# Editing a nanobody against the Bowservirus minor tail protein

The target was the minor tail protein of Bowservirus, possibly a single domain of it: MIITGAFLAESVIGNDGKFYVWGGAVTEWGRPPGASVSIPLVLLLQAEPGDTTTSLPGELFTPDGSSHELRFDVLPAALEGTDVGWLSAGINLGPENPDGRYIILVGDVSLPVRLITRP

The starting nanobody, numbered sequentially along its chain, was: EVQLVESGGGLVQPGGSLRLSCAASGFTVSSYYMAWFRQAPGKEREFVAESGYSGNTKYGASVVGRFTMSRDDSKNTVYLQMNSLRAEDTAVYYCAASNVYVSRDNYKYWGQGTLVTVSS

Co-folded model of the target and the binder:
């Protein structure tokens, strides 16, 4: 399974084998004090011959430089019986995750996003 | 330091009930995704239940309608109420937690497990 593209967005809605994106190229995410957030991520996928991949790895680097392993479920619907598809996932950060610069690594793509608490 | 300690496992007859507890330290249970998993001998680890940051719960298909996950924020503890127990529920039950959530495969912190045996 090859990740042919990745990006953050404000909203992603799937319909009839397509997706609609609002606020593409997200680089910052605001939250009220004490709130959790869910940051939409889209992965564009290409299946290889005989591909049985059900999970894709990723990594999240937190503002303090530590990391958290990510895994993205690849459901059968992501490809719809074809070799080209997509999935969306929420990167969910809880209230105890600090503000600052996060970096999502998935495939060969690096996606920085700054978490900001707005008073 | 994050720690999870399960308790309440034991031997129970089919059709019986048991409540598992998971005492958490080093974080607040209401601020983390919390989950129960189980592993029977010779099988892969199976998702049982999870609770998100808002307290919303989801259940594995094999246990829905029989098991209920809850939490007590004052004791920083999550529970798994298991009713109508069957032989196939025999497993080591694990508590899991994460401050970052994408899927059921990304829980970062795990307890040592508590054994539940359902036998006639």
């Amino acid at each position: 399974m090859i990740i042919t593209g990745a990006f953050l967005a404000e909203s992603v809605i799937g319909n009839d084998g397509k997706f609609y994106v609002w606020g593409g190229a997200v680089t910052e995410w605001g939250r009220p004090p004490g709130a959790s957030v869910s940051i939409p991520l889209v992965l564009l996928l290409q299946a290889e011959p005989g591909d049985t991949t059900t999970s894709l790895p990723g990594e999240l680097f937190t503002p303090d430089g530590s990391s958290h392993e990510l895994r993205f479920d690849v459901l059968p619907a992501a490809l719809e019986g074809t070799d080209v598809g997509w999935l969306s996932a929420g990167i969910n950060l809880g209230p105890e995750n600090p503000d600052g610069r996060y970096i999502i690594l998935v495939g060969d793509v690096s996606l920085p996003v700054r978490l900001i608490t707005r008073p | 330091e994050v720690q999870l300690v399960e308790s309440g496992g034991g031997l129970v007859q089919p059709g019986g009930s048991l409540r598992l507890s998971c005492a958490a330290s080093g974080f607040t249970v209401s601020s983390y995704y919390m989950a129960w998993f189980r592993q029977a001998p010779g099988k892969e680890r199976e998702f049982v239940a999870e609770s998100g940051y808002s307290g919303n719960t989801k259940y594995g298909a094999s246990v829905v309608g029989r098991f209920t996950m809850s939490r007590d924020d004052s004791k920083n503890t999550v529970y798994l109420q298991m009713n109508s127990l069957r032989a196939e529920d025999t497993a080591v039950y694990y508590c899991a937690a994460s401050n970052v959530y994408v899927s059921r495969d990304n829980y970062k912190y795990w307890g040592q497990g508590t054994l539940v045996t359902v036998s006639s």

All structures and statements about binding here come from computation, not from experiment.

1. The first variant changed the nanobody's asparagine 106 to histidine. In the starting design, which served as the reference, this CDR3 residue lay at the edge of contact with the target's Glu69, Leu70 and Arg71. The edit was predicted to impair binding severely. No reliable complex emerged, perhaps because the larger ring could not fit beside that target strand.

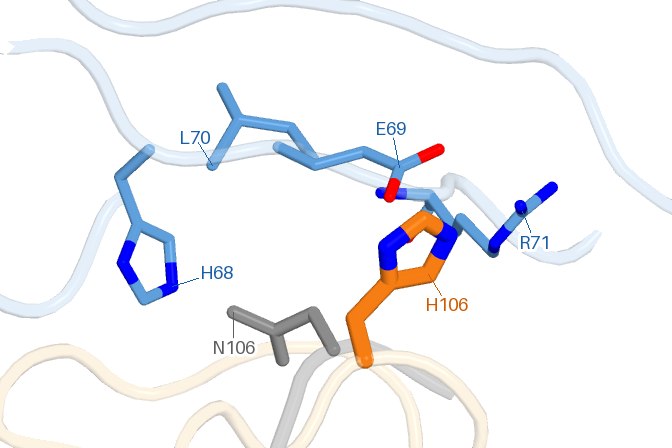
Asparagine 106 to histidine is overlaid on the reference pose near target His68, Glu69, Leu70 and Arg71, with the old side chain gray, the new one orange and target residues blue. In every panel, a dashed line is a polar contact in that particular model; some don't hold up in repeat predictions, and the text doesn't count them.

2. Serine 98 to threonine altered a CDR3 residue that only grazed the target's His68. This variant was predicted to improve binding and became the reference. Thr98 made no persistent contact with the target, so the contacts do not explain the gain. Its branched side chain may have steadied the loop.

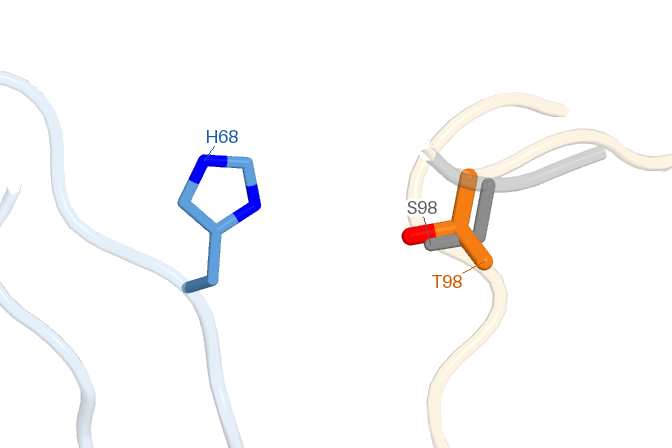
Serine 98 to threonine is shown with target His68.

3. In CDR1, serine 31 to leucine replaced a small residue resting against the target's Pro95 and Glu96. A large loss of binding was predicted, and Ser31 stayed. The variant had no dependable pose, which suggests that a bulky hydrophobic group suited this tight, partly charged loop poorly.

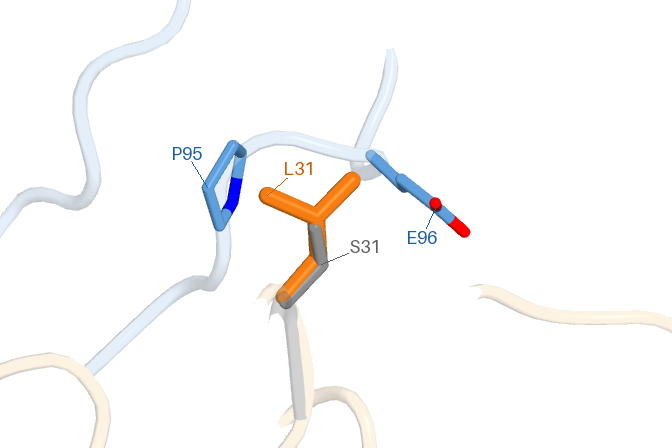
Serine 31 to leucine is overlaid on the reference pose beside target Pro95 and Glu96.

4. This variant combined phenylalanine 27 to arginine, serine 31 to alanine and asparagine 106 to isoleucine. On the target, Phe27 had brushed Glu96 and Ser31 had lain against Pro95 and Glu96, while Asn106 had hydrogen-bonded to the Glu69 backbone and contacted Leu70 and Arg71. Together the edits were predicted to impair binding greatly, and none was kept. Arg27 formed a salt bridge with Glu96, Ala31 retained the serine's packing, and the nanobody's Ser103 gained contact with Arg71. Ile106 touched Glu69 and Arg71, but its side chain could not hydrogen-bond. That loss may have outweighed the salt bridge, although no edit was isolated.

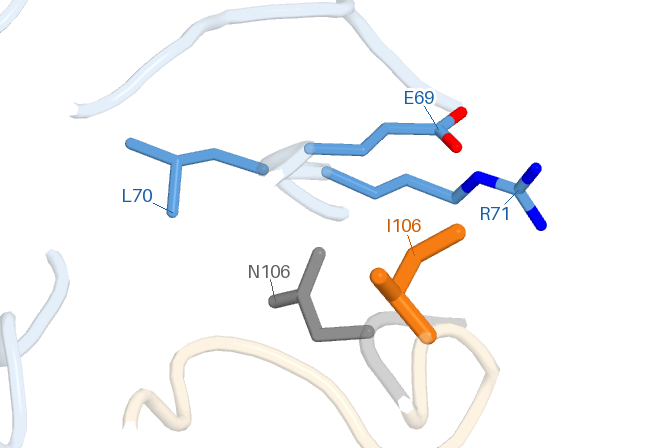
Asparagine 106 to isoleucine is shown with target Glu69, Leu70 and Arg71.

5. Asparagine 99 to aspartate put a charge in CDR3. The backbone of Asn99 had hydrogen-bonded to the target's Gly94 and Asn97, and its side chain had also bonded to and rested on Asn97. Predicted binding was essentially unchanged, so the reference stood. Asp99 lost the backbone bonds but hydrogen-bonded to the target's His68 and Asn97 and leaned on His68, apparently an even exchange.

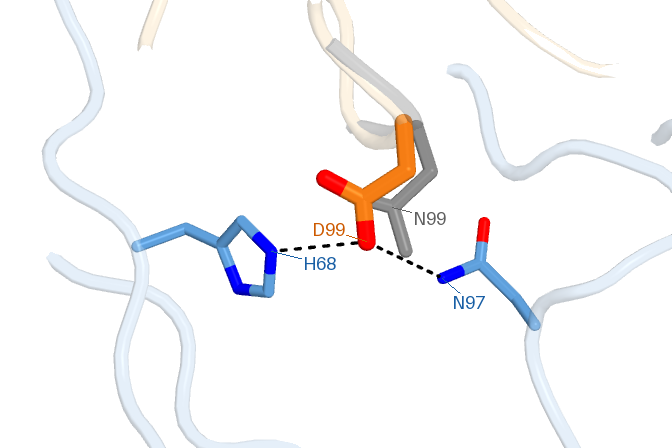
Asparagine 99 to aspartate is shown with target His68 and Asn97.

6. Phenylalanine 27 to histidine, serine 31 to methionine and tyrosine 101 to leucine came together. Phe27 and Ser31 had bordered the target's Glu96, Ser31 also touching Pro95, and the main chain of Tyr101 in CDR3 had hydrogen-bonded to the target's Asn92. The combination was predicted to impair binding sharply and was dropped. No credible pose was found. Bulk at position 31 was one plausible cause, given variant 3, but the other edits could have contributed.

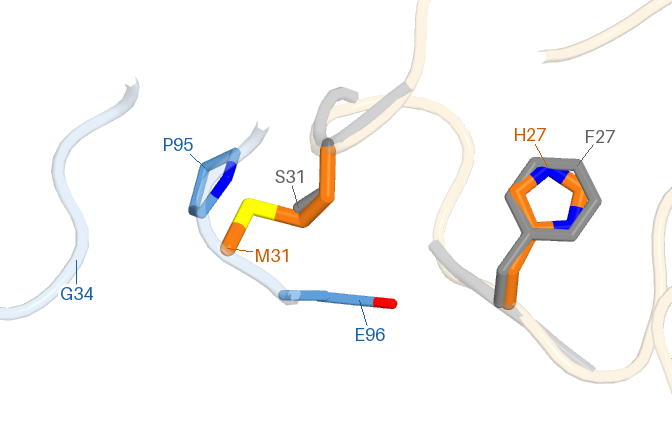
Serine 31 to methionine and phenylalanine 27 to histidine are overlaid on the reference pose near target Gly34, Pro95 and Glu96.

7. Tyrosine 101 to methionine was made alone, at the residue whose backbone paired with the target's Asn92. The prediction was for severely impaired binding, and the tyrosine was retained. The complex could not be modelled reliably. The contacts do not account for this, since methionine offers the same backbone groups. The tyrosine side chain may have supported the shape of CDR3.

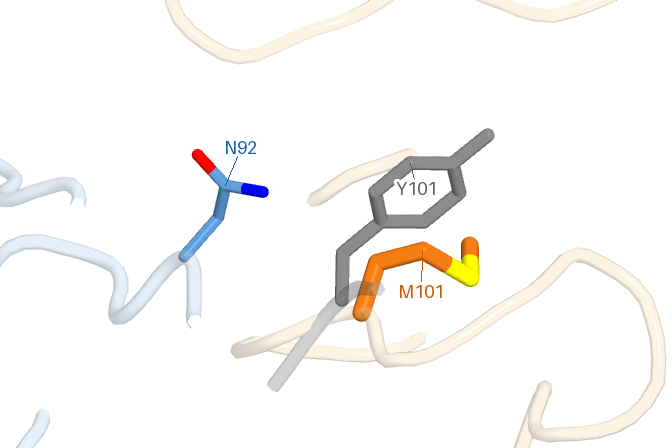
Tyrosine 101 to methionine is overlaid on the reference pose beside target Asn92.

8. The next variant joined tyrosine 53 to phenylalanine, in CDR2, with asparagine 99 to proline and valine 100 to isoleucine. Tyr53 had lain against the target's Ser36, Asn92, Leu93 and Gly94, hydrogen-bonding to the backbone of Asn92 and Gly94. Asn99 had bonded to the target's Gly94 and Asn97, and Val100 had sat against its Leu60, His68 and Leu93. The set was predicted to improve binding, and it joined Thr98 in the new reference. Phe53 and Ile100 kept the same packing partners, and Pro99 kept the backbone bonds. The side-chain hydrogen bonds of positions 53 and 99 disappeared, as did one from the nanobody's Lys108 to the target's Ser67 backbone. Proline may have stiffened the loop, or phenylalanine may have avoided the cost of burying a hydroxyl, but this variant could not separate the effects.

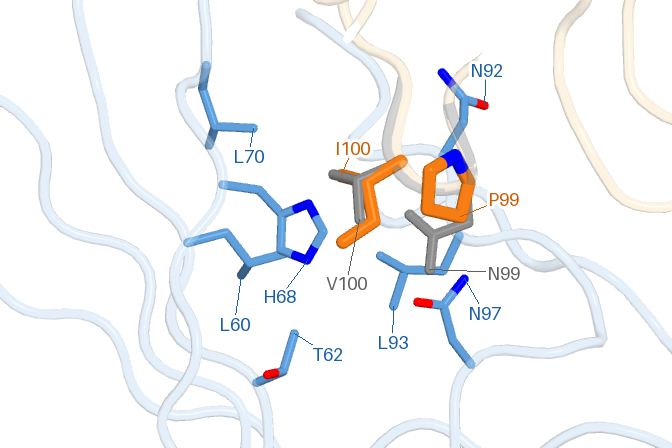
Valine 100 to isoleucine and asparagine 99 to proline are shown with target Leu60, His68, Leu93 and Asn97.

9. Isoleucine 100 to alanine, asparagine 106 to aspartate and lysine 108 to serine all fell in CDR3. On the target, Ile100 had covered Leu60, His68 and Leu93, Asn106 had hydrogen-bonded to the backbone of Glu69 and Arg71, and Lys108 had touched His68. Binding was predicted to be greatly impaired, leaving the reference in place. The pose became uncertain. Alanine offers little hydrophobic surface, and aspartate lacks asparagine's hydrogen-bond donor, so either could have been responsible.

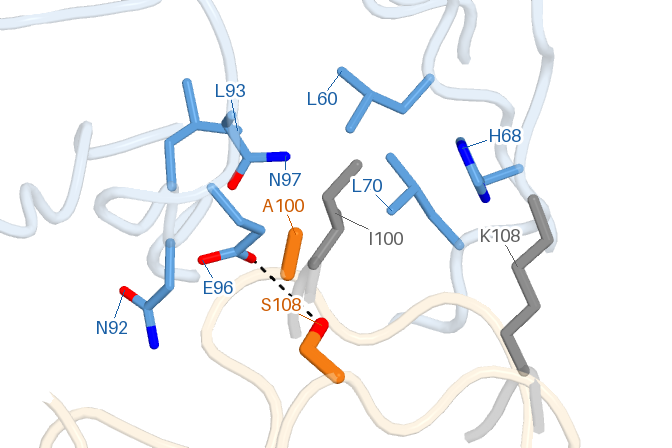
Isoleucine 100 to alanine and lysine 108 to serine are shown with target Leu60, His68, Leu93 and Asn97.

10. Tyrosine 32 to histidine accompanied valine 102 to lysine and aspartate 105 to alanine. Tyr32, in CDR1, had skimmed the target's Glu96. In CDR3, Val102 had nestled against the target's Phe72 and Ile91, and Asp105 had rested on its Arg71, near the like-charged Asp73. These edits were predicted to impair binding heavily and were discarded. No trustworthy pose remained. Placing a charged lysine on a hydrophobic patch may have overwhelmed any relief of repulsion at position 105.

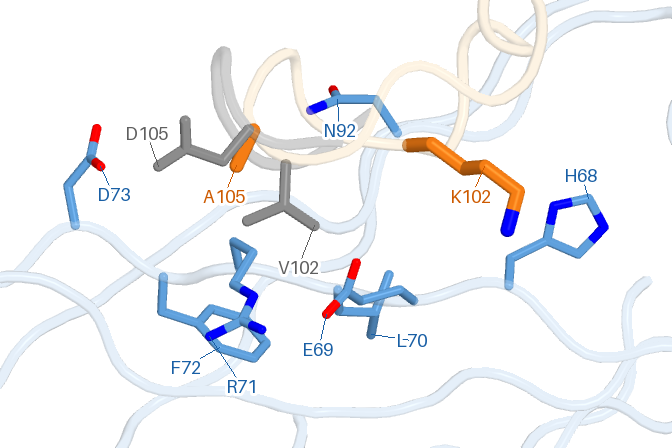
Valine 102 to lysine and aspartate 105 to alanine are overlaid on the reference pose near target Arg71, Phe72 and Asp73.

11. Serine 31 to phenylalanine was combined with proline 99 to aspartate and isoleucine 100 to phenylalanine. Ser31 had touched the target's Pro95 and, in this reference, hydrogen-bonded to Glu96. Pro99 had made backbone bonds to the target's Gly94 and Asn97, and Ile100 had contacted its Leu60, His68 and Leu93. A steep decline in binding was predicted, and the reference was kept. The variant had no well-defined pose. Because aspartate had been tolerated at position 99 in variant 5, crowding by either new ring seemed the likelier cause.

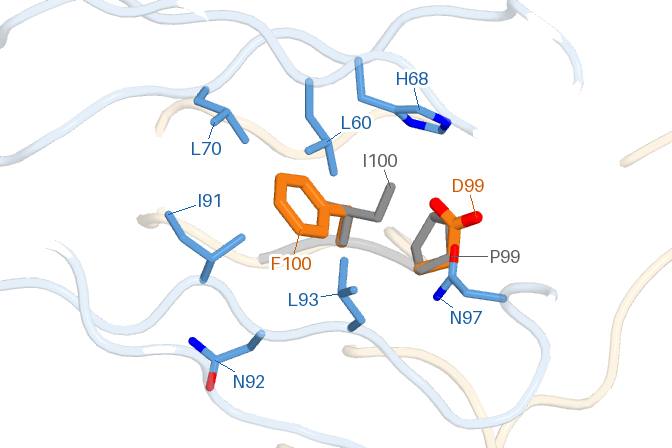
Isoleucine 100 to phenylalanine and proline 99 to aspartate are overlaid on the reference pose near target Leu60, His68, Leu93 and Asn97.

12. Valine 102 to glycine removed the side chain that met the target's Phe72 and Ile91. This edit was predicted to impair binding drastically and was not adopted. No reliable complex was obtained. Glycine probably left the hydrophobic patch uncovered and loosened the loop.

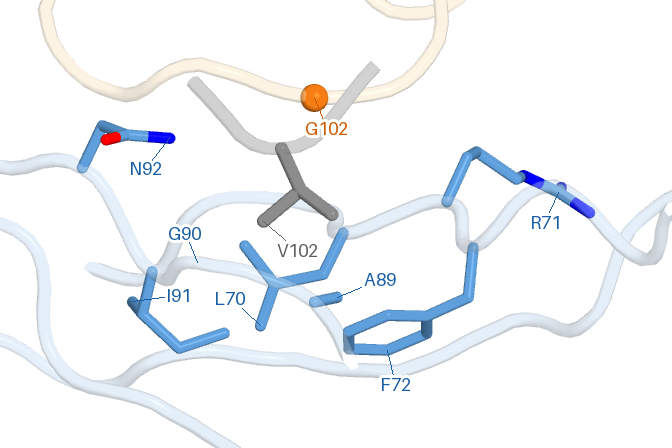
Valine 102 to glycine is overlaid on the reference pose near target Leu70, Phe72 and Ile91.

13. This variant carried threonine 28 to valine, phenylalanine 53 to leucine and tyrosine 101 to phenylalanine. Thr28, in CDR1, had hydrogen-bonded to the target's Glu96 through its backbone and side chain. Phe53 had covered the target's Ser36 and Asn92 to Gly94, and Tyr101 had paired with Asn92. Though chemically conservative, the edits were predicted to impair binding severely, and all were set aside. The pose was unresolved. The lost hydroxyls at positions 28 and 101 and the lost ring at 53 were all possible causes.

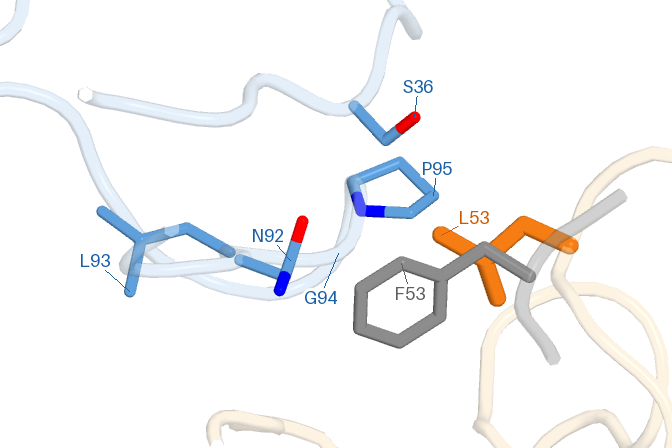
Phenylalanine 53 to leucine is shown with target Ser36, Asn92, Leu93 and Gly94.

14. Valine 102 to threonine swapped a methyl group for a hydroxyl at the contact with the target's Phe72 and Ile91. Predicted binding fell sharply, so valine remained. No convincing pose was found. Since the two side chains are similar in shape, polarity was the likely problem.

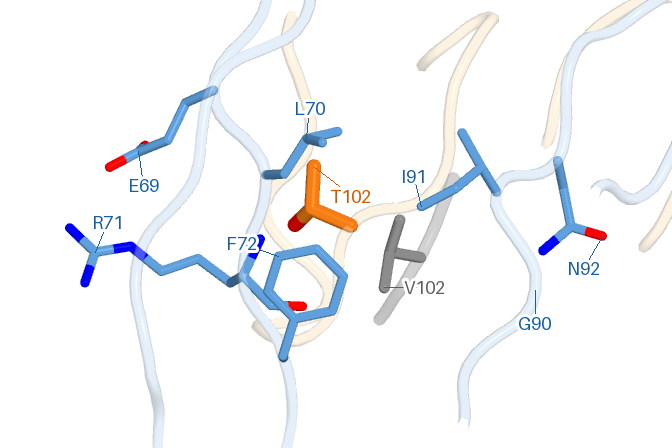
Valine 102 to threonine is overlaid on the reference pose near target Leu70, Phe72 and Ile91.

15. Valine 102 to leucine lengthened the side chain facing the target's Phe72 and Ile91. The variant was predicted to impair binding greatly and did not replace the reference. Leu102 kept those partners and also reached the target's Leu70 and Ala89, but the nanobody's Asn106 lost its hydrogen bonds to the Glu69 and Arg71 backbone. The extra bulk probably shifted the loop, gaining local packing at the expense of a neighboring anchor.

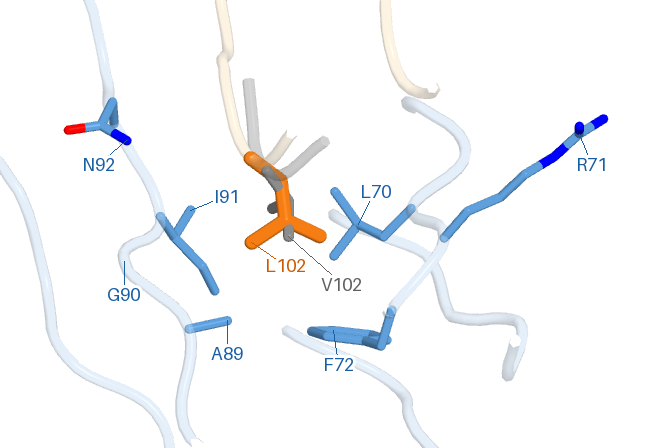
Valine 102 to leucine is shown with target Leu70, Phe72, Ala89 and Ile91.

16. Serine 31 to glycine, phenylalanine 53 to valine and asparagine 106 to phenylalanine altered every CDR. On the target, Ser31 had engaged Pro95 and Glu96, Phe53 had lain over Ser36 and Asn92 to Gly94, and Asn106 had bonded to the Glu69 and Arg71 backbone. The variant was predicted to impair binding profoundly and was not carried forward. It gave no dependable pose. Each edit removed a hydrogen-bonding group or a broad packing surface, and their effects could not be separated.

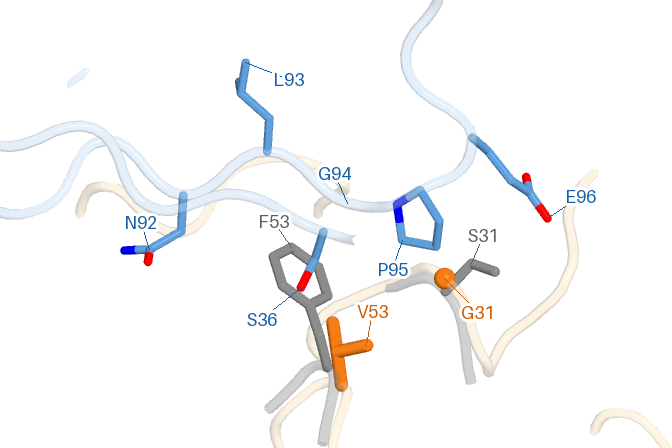
Phenylalanine 53 to valine and serine 31 to glycine are overlaid on the reference pose near target Ser36, Asn92, Gly94, Pro95 and Glu96.

17. Isoleucine 100 to valine restored the starting residue opposite the target's Leu60, His68 and Leu93. It was predicted to leave binding about the same, and the reference kept Ile100. Valine met the same partners, while the nanobody's Pro99 gained contact with His68 and its Lys108 regained the bond to the target's Ser67 backbone. The gain in variant 8 therefore probably came from Phe53, Pro99 or both.

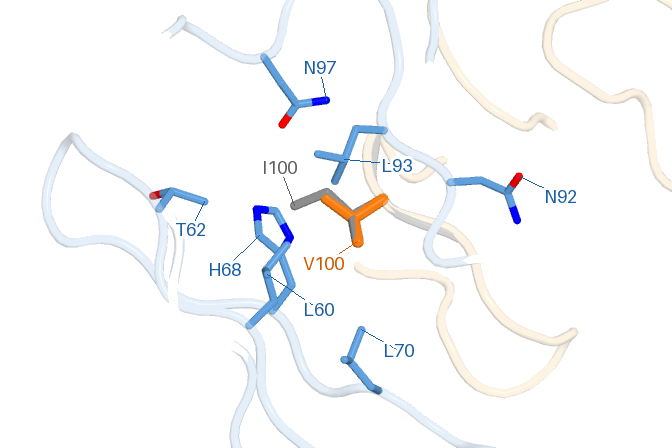
Isoleucine 100 to valine is shown with target Leu60, His68 and Leu93.

The best design overall was variant 8, carrying tyrosine 53 to phenylalanine, serine 98 to threonine, asparagine 99 to proline and valine 100 to isoleucine. It was predicted to bind far better than the starting nanobody, with a confidently modelled interface. Its sequence was: EVQLVESGGGLVQPGGSLRLSCAASGFTVSSYYMAWFRQAPGKEREFVAESGFSGNTKYGASVVGRFTMSRDDSKNTVYLQMNSLRAEDTAVYYCAATPIYVSRDNYKYWGQGTLVTVSS

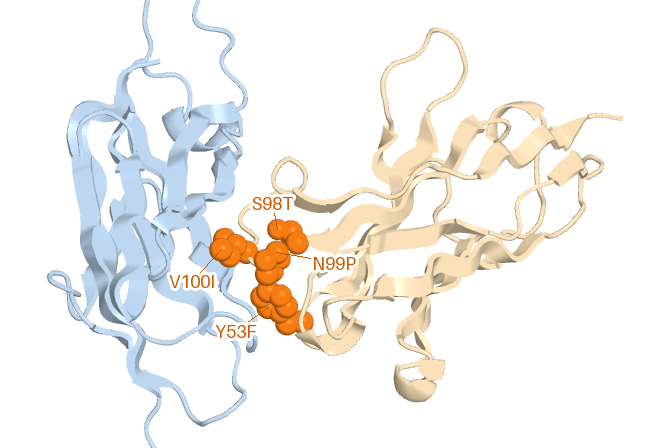
The final complex is shown with the target pale blue, the nanobody pale orange and the side chains that differ from the start as orange spheres.

The predictions favored a binder whose CDR3 fitted closely along the target's strands. Position 102 needed valine against the target's Phe72 and Ile91, with smaller, larger and polar replacements all faring badly. Position 100 accepted valine or isoleucine against the target's Leu60, His68 and Leu93. Asparagine at 106 supplied hydrogen bonds to the target's Glu69 and Arg71 backbone, and tyrosine was preferred at 101, whose main chain paired with the target's Asn92. Threonine at 98 and proline at 99 may have helped hold this loop in shape.

Outside CDR3, the predictions favored an aromatic ring at 53, over the target's Ser36 and Asn92 to Gly94, and small hydroxyl-bearing residues at 28 and 31, beside its Glu96, although the evidence for 28 and 53 came only from combined edits. They argued against bulk at 31, polarity at 102, and added packing or salt bridges that came at the cost of the hydrogen bonds from Asn106.